The target is phosphopantetheine adenylyltransferase from Bacteroidales, an enzyme of coenzyme A biosynthesis. The site spans several of its loops and helices, and the binder is a 66-residue miniprotein with two helices and a tail. Every structure and outcome here comes from computer prediction, not measurement.

Target sequence: MQKSPETIQQAEPPKRIALMAGSFDPFTIGHASIVERGLALFDEVVVAVGQHPDKPHTDAGERADAIAAIYSDQPRVRVIVSRQLTADTAREVGARFLLRGVRSVRDFEYERDMADVNRELGEGLETVLLTALPHLSAVSSSVVRDIASYGKDVSQYLPQPSSAQSTSATDNGIR

Starting binder: EDEDEDEEDERERREIREELLEQLRERFGELIEKRRRNGDDNPEDVRYLIRLFKILYDRMFRDNDW

A model of the two together, with the target as the first chain:
Amino acid sequence: MQKSPETIQQAEPPKRIALMAGSFDPFTIGHASIVERGLALFDEVVVAVGQHPDKPHTDAGERADAIAAIYSDQPRVRVIVSRQLTADTAREVGARFLLRGVRSVRDFEYERDMADVNRELGEGLETVLLTALPHLSAVSSSVVRDIASYGKDVSQYLPQPSSAQSTSATDNGIR
Amino acid sequence: EDEDEDEEDERERREIREELLEQLRERFGELIEKRRRNGDDNPEDVRYLIRLFKILYDRMFRDNDW
């Protein structure tokens, strides 16, 4: 009797997968900061694009595609569309953690309540909160939408697709 | 079925809302019944679950803040 081939499940540590759920209408440099800092804590970050039932939305598939383009060369970030409760989406993707950013005491109070909800619904699903970096604390999807509603360019608040990542932080690709 | 192109966005939002409400009701009912079946008849635990689902319900029908 031979030992089974190496196709039998090996005892590897469980992947630490975090789910970052939100509308992302649009996905901003503030959100990107949280995803990128989350990759220092987790093996994978799943960005779940959802829809609010009480607001008009741009298409969730289009929003998810835009985010996926940012991370096309980052295999540890996966982007999906979700129409389920956050805790159910987390179970489906194997996430044991939720990842959220907080910019204020009001954000923290809200997130603390939601963490209790999601722990119960997700049978031990835990929420990790990262504080927004100081220069990003005023950046939000609603601020970006408000600025855009006046016809102003909002590109400085949006991450670049990976195919354009060679653009320098200065105002041109040549000095 | 009386659909209006001007109201297609409203219909879609209404469908999303109804889907989420159904999921919420189903999960809330399952949690309550599980607690009752396990002999956990602590009224404070049931009231705690009700409070949590009121929080989630309020979030589903309010704008994401800032």

Each trial alters the baseline, the best design so far. Substituted residues always belong to the binder, and the partners they touch belong to the target.

Trial 1 makes Asp9 to Tyr, Ile16 to Leu, Met60 to Leu and Asp65 to Pro. Ile16 packs on target Gln51 and Pro53; the others touch little or nothing. Which way would binding move?

Result: Upward, by prediction, and this becomes the baseline. Tyr9 hydrogen-bonds to the backbone of target His57, Leu16 adds Arg83, and Leu60 packs on Leu85 while its backbone bonds to His52. Pro65 has no steady partner. Fuller coverage of the target's loops probably helps.

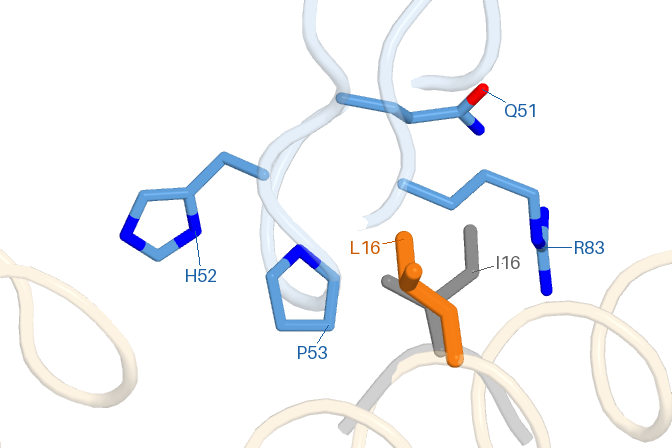
Ile16 to Leu near Gln51, Pro53 and Arg83, with the old side chain gray, the new one orange and target residues blue. In every panel, a dashed line is a polar contact in that particular model; the text follows the consensus of the predictions, so the two can differ.

Trial 2 makes Arg13 to Gln, Arg17 to Gln, Leu20 to Ile and Leu52 to Ile. The first three rest on target Pro53, Arg17 also pairs with Asp54, and Leu52 lies against Asp116, Val117 and Glu120. Does the variant outperform the baseline?

Result: No, it is predicted to underperform badly, with no reliable placement on the target. Losing a salt bridge could contribute, as could isoleucine's branching near the backbone, which changes how a helix packs.

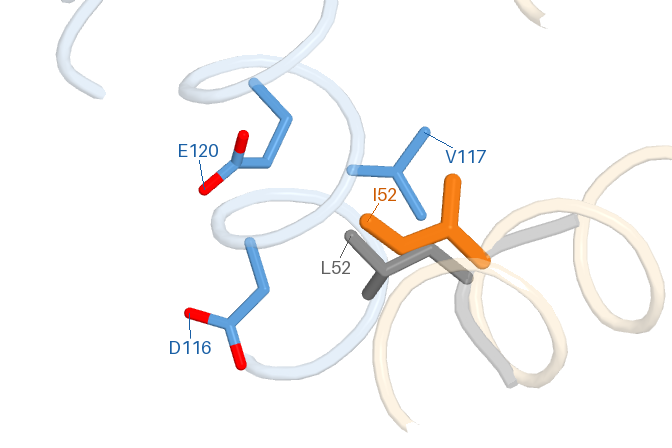
Leu52 to Ile beside target Asp116, Val117 and Glu120.

Trial 3 makes Glu12 to Lys, Arg27 to Tyr, Phe28 to Tyr and Phe61 to Leu. Glu12 has no steady partner. Arg27 pairs with target Asp88, near the like-charged Arg91, and shares Leu121 with Phe28; Phe61 touches Pro53. Is this affinity-enhancing, reducing or neutral?

Result: Strongly affinity-reducing in the prediction, and the binder's position becomes uncertain. Tyrosine cannot replace the salt bridge to Asp88, one possible cause among several.

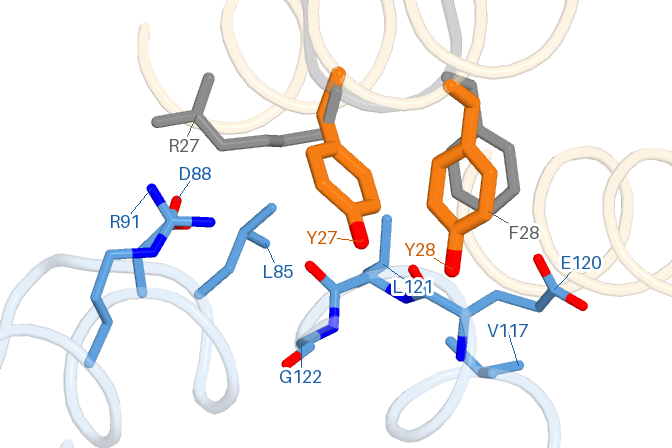
Arg27 to Tyr and Phe28 to Tyr, overlaid on the baseline, near target Asp88, Arg91 and Leu121.

Trial 4 makes Tyr48 to Glu, Arg59 to His and Leu60 to Pro. These pack, respectively, on target Glu120, on Tyr110 and Met114, and on Leu85. Is the variant a weaker or stronger partner?

Result: Weaker, as modelled. The binder shifts, Glu48 and His59 hold no steady contact, and Pro60 only grazes target Pro53. Proline may distort the helix, and Glu48 may be repelled by target Glu120.

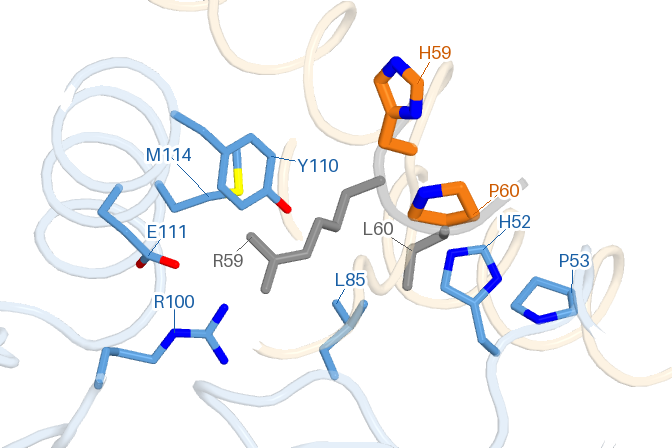
Arg59 to His and Leu60 to Pro near target His52, Leu85, Tyr110 and Met114.

Trial 5 makes Arg27 to Ile and Asn64 to Tyr. Arg27 packs on target Leu85 and Leu121 besides pairing with Asp88, while Asn64 brushes Tyr110. Where would binding go?

Result: Sharply downward, the prediction says, with no dependable arrangement. Isoleucine offers a nonpolar surface but no charge for Asp88, though a bulky Tyr64 could also be responsible.

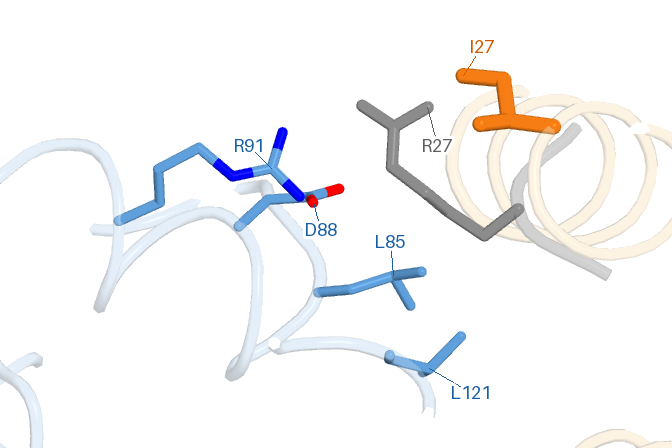
Arg27 to Ile, overlaid on the baseline, near target Leu85, Asp88 and Leu121.

Trial 6 makes Tyr9 to Lys, Ile55 to Leu and Phe61 to Leu. Tyr9 bonds to the backbone of target His57, Ile55 packs on Asp113 and Val117, and Phe61 meets Pro53. Would this beat the baseline?

Result: No, it is expected to bind less well, and its placement is uncertain. Both new leucines keep a nonpolar character, so shape may matter, but the contacts cannot identify the cause.

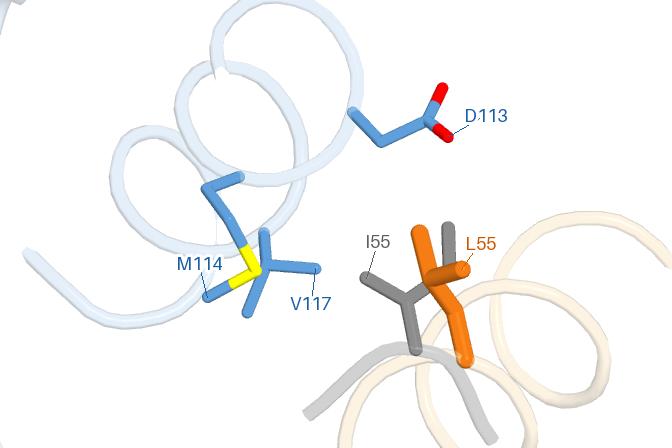
Ile55 to Leu beside target Asp113, Met114 and Val117.

Trial 7 makes Tyr9 to Val, Gln23 to Met and Arg27 to Phe. Tyr9 and Arg27 sit as before, and Gln23 hydrogen-bonds to the backbone of target Arg83 and Leu85. Does this enhance affinity, reduce it or leave it alone?

Result: Predicted affinity falls steeply, and no convincing complex emerges. All three replacements are nonpolar, so they probably leave the target's backbone groups and Asp88 without partners.

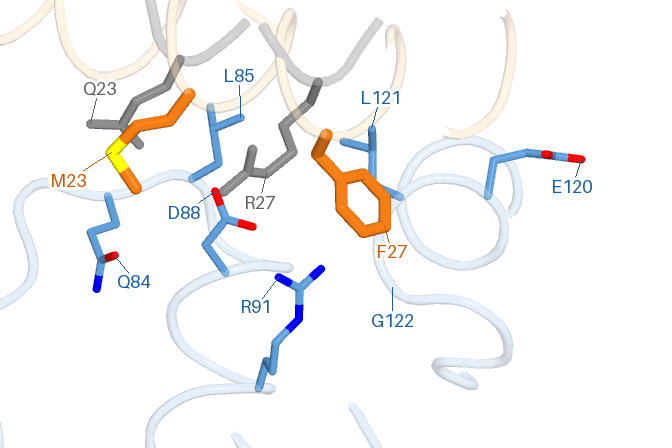
Arg27 to Phe and Gln23 to Met, overlaid on the baseline, near target Gln84, Leu85 and Asp88.

Trial 8 makes Leu20 to Tyr and Trp66 to Asp. Leu20 packs on target Pro53 and Gln84, and Trp66 has no steady contact. A weaker partner, or a stronger one?

Result: Stronger, as computed, and both substitutions carry forward. Tyr20 lies against target Arg83, Gln84 and Leu85 and hydrogen-bonds to the Gln51 backbone, while Asp66 stays free. A broad ring with a polar tip seems to suit this partly polar surface.

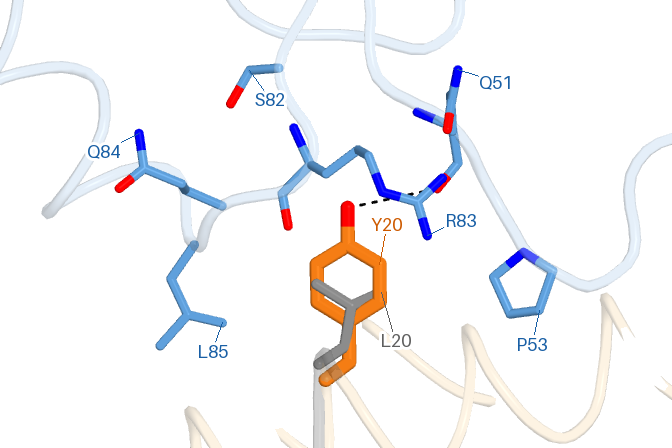
Leu20 to Tyr near target Gln51, Arg83, Gln84 and Leu85.

Trial 9 makes Glu12 to Gln, Leu56 to Ala and Arg59 to Ala. Glu12 is unengaged, and Leu56 packs on target Leu85 and Val117. Arg59 touches Met114 and bonds to Tyr110, close to Arg100. In which direction would binding move?

Result: Upward, in the prediction, giving a new baseline. Gln12 remains free, Ala56 keeps Val117, Ala59 makes only glancing contacts, and binder Asn64 settles on target Tyr110. Removing a positive charge near Arg100 may help. Since His59 accompanied a decline in trial 4, making room may matter too.

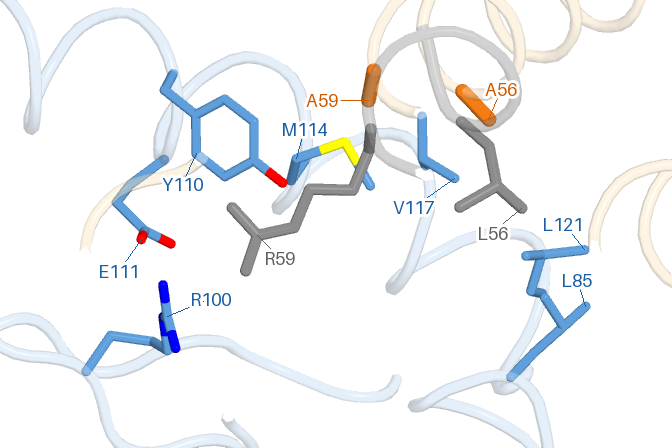
Arg59 to Ala and Leu56 to Ala near target Arg100, Tyr110, Met114 and Val117.

Trial 10 makes Arg17 to Ser, Leu49 to Met and Ile55 to Val. Arg17 pairs with target Asp54, Leu49 packs on Glu120, and Ile55 on Asp113 and Val117. Is it correct that the variant outperforms the baseline?

Result: Incorrect; it is predicted to underperform. Val55 keeps both partners, but Met49 hardly reaches Glu120, and Ser17 touches Pro53 without the salt bridge. That lost charge pair, also removed in trial 2, is a plausible cause.

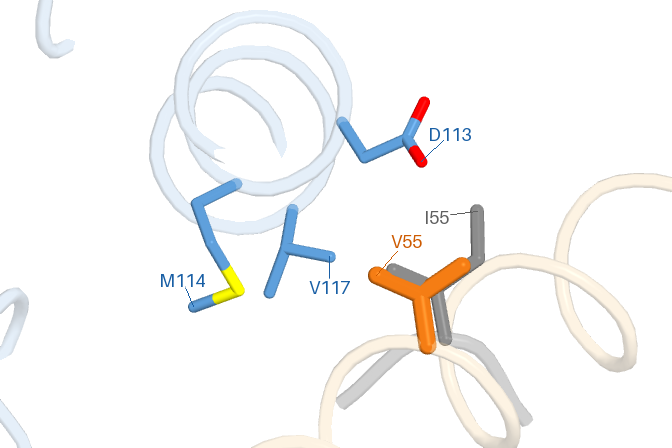
Ile55 to Val beside target Asp113, Met114 and Val117.

Trial 11 makes Arg27 to Tyr, Asn64 to Tyr and Asp66 to Arg. Arg27 holds target Asp88 and the Leu121 backbone, Asn64 rests on Tyr110, and Asp66 skims His31, Arg103 and Ser141. Is this enhancing, reducing or neutral for affinity?

Result: Greatly reducing, by prediction, with no trustworthy placement. Arg66 may be repelled by target Arg103. Every replacement of Arg27 has accompanied a large drop, which suggests its salt bridge matters, although it never changes alone.

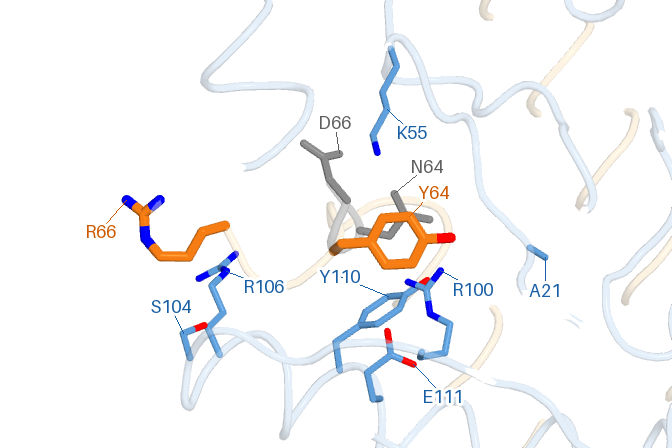
Asp66 to Arg and Asn64 to Tyr, overlaid on the baseline, near target Lys55, Arg100 and Tyr110.

Trial 12 makes Tyr9 to Asp, Asn64 to Glu and Asp66 to Asn. Tyr9 now only grazes target Pro53, Asp54 and Lys55, and the tail sits as before. Is this partner weaker or stronger?

Result: Apparently neither, as modelled, so the baseline stays. Glu64 packs on target His52 and pairs with Arg100, Asn66 touches Ser141, and Asp9 is free. Gains and losses may cancel, and Tyr9 looks dispensable here.

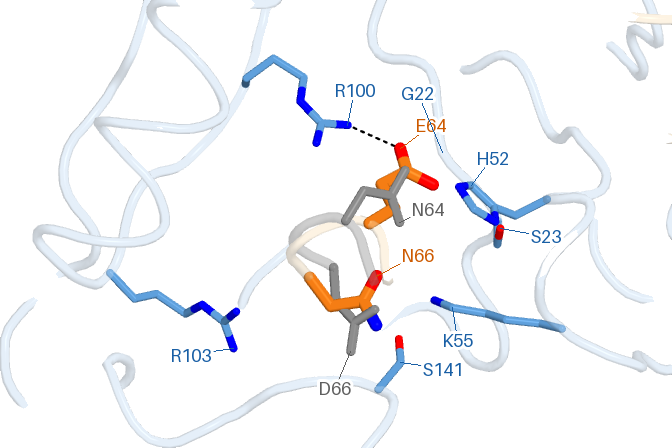
Asp66 to Asn and Asn64 to Glu near target His52, Arg100 and Ser141.

Trial 13 makes Leu21 to Gly, Tyr48 to Arg and Asn64 to Glu. Leu21 has no steady partner, Tyr48 brushes target Asp116 and Glu120, and Asn64 lies on Tyr110. Which way would binding go?

Result: Upward, by prediction, and all three join the baseline. Arg48 forms a salt bridge with target Glu120. Glu64 packs on His52 and Tyr110 and bonds through its backbone to Lys55, while Gly21 stays unengaged. Charge matching at 48 is a likely contributor, consistent with the decline that accompanied Glu there.

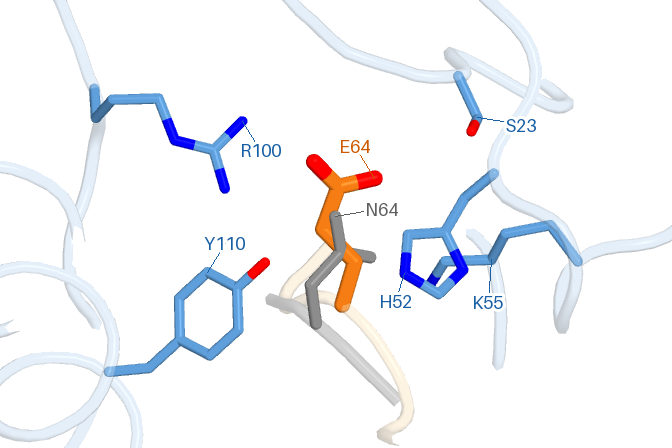
Asn64 to Glu near target His52, Lys55, Arg100 and Tyr110.

Trial 14 makes Tyr20 to Leu, Gln23 to Gly and Glu64 to Asp. Tyr20 packs on target Arg83 and Gln84, Gln23 bonds to the backbone of Arg83 and Leu85, and Glu64 touches His52, Lys55 and Tyr110. Does this outdo the baseline?

Result: No, it is predicted to fall far short. The binder shifts, Leu20 and Gly23 lose hold, and Asp64 merely skims target Arg103 and Ser140 to Ser142. Earlier baselines tolerate Leu20, so losing Gln23 or shortening Glu64 may matter more.

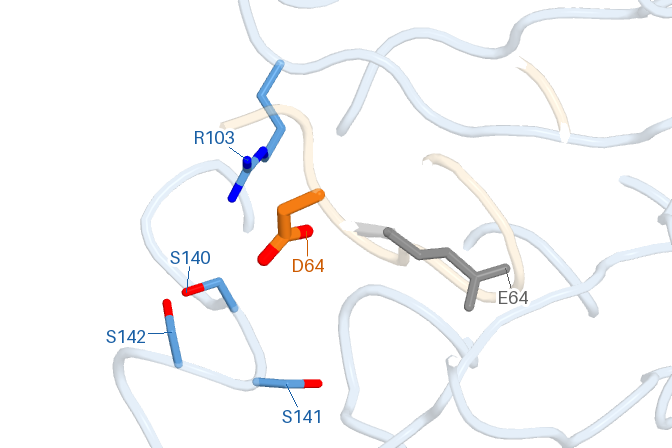
Glu64 to Asp, with the baseline overlaid on the variant, near target Arg103, Ser140, Ser141 and Ser142.

Trial 15 makes Arg25 to Asp, Arg35 to Tyr and Arg62 to Leu. Arg25 has no steady contact, Arg35 pairs with target Glu120, and Arg62 packs on Tyr110 with its backbone bonded to His52. How would you categorise the effect on affinity?

Result: Strongly reducing, as computed, and the complex is left ill-defined. Losing a positive partner for Glu120 may contribute, though the three substitutions cannot be separated.

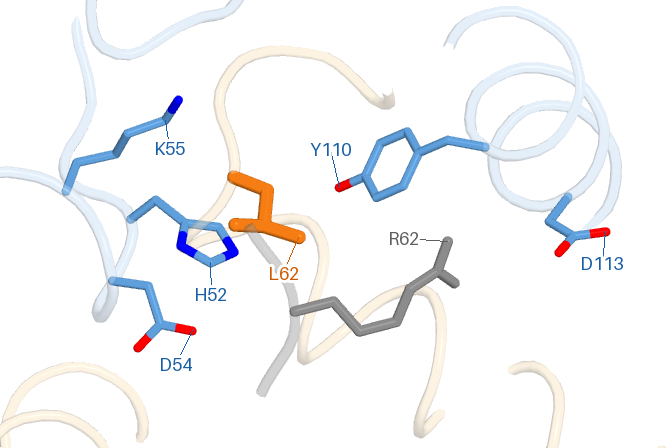
Arg62 to Leu, overlaid on the baseline, near target His52, Asp54 and Tyr110.

The best design is that of trial 13, which also inherits the substitutions of trials 1, 8 and 9. It is predicted to bind far better than the start, with a confidently modelled interface.

Final binder: EDEDEDEEYERQRRELREEYGEQLRERFGELIEKRRRNGDDNPEDVRRLIRLFKIAYDALFRDEPD

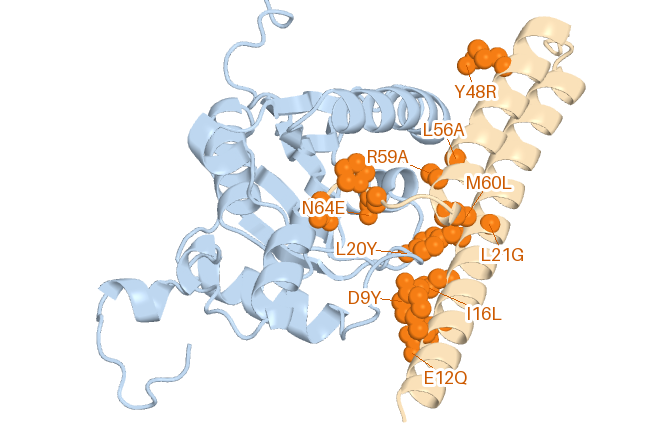
The final complex, with the target pale blue, the binder pale orange and side chains that differ from the start as orange spheres.

What does this target want? Substitutions always came in groups, so single positions remain inferences. The predictions favor binder arginines facing the target's acids: 13 and 17 at Asp54, 27 at Asp88, and 35 and 48 at Glu120. Along the target's Arg83 to Leu85 loop they favor binder Tyr20 for packing and Gln23 for backbone hydrogen bonds. Binder Leu16 covers target Pro53, Phe28 covers Leu121, and Leu52 and Ile55 cover Val117, with small alanines at 56 and 59. In the tail they favor Glu64 against target His52 and Tyr110, and Asp66 near Lys55 and Ser140 to Ser142.

The predictions discourage uncharged residues at binder positions 17 and 27, nonpolar residues or glycine at 23, an acid at 48, proline at 60, and tyrosine at 64. They also advise caution with even conservative swaps at Leu52, Ile55 and Phe61.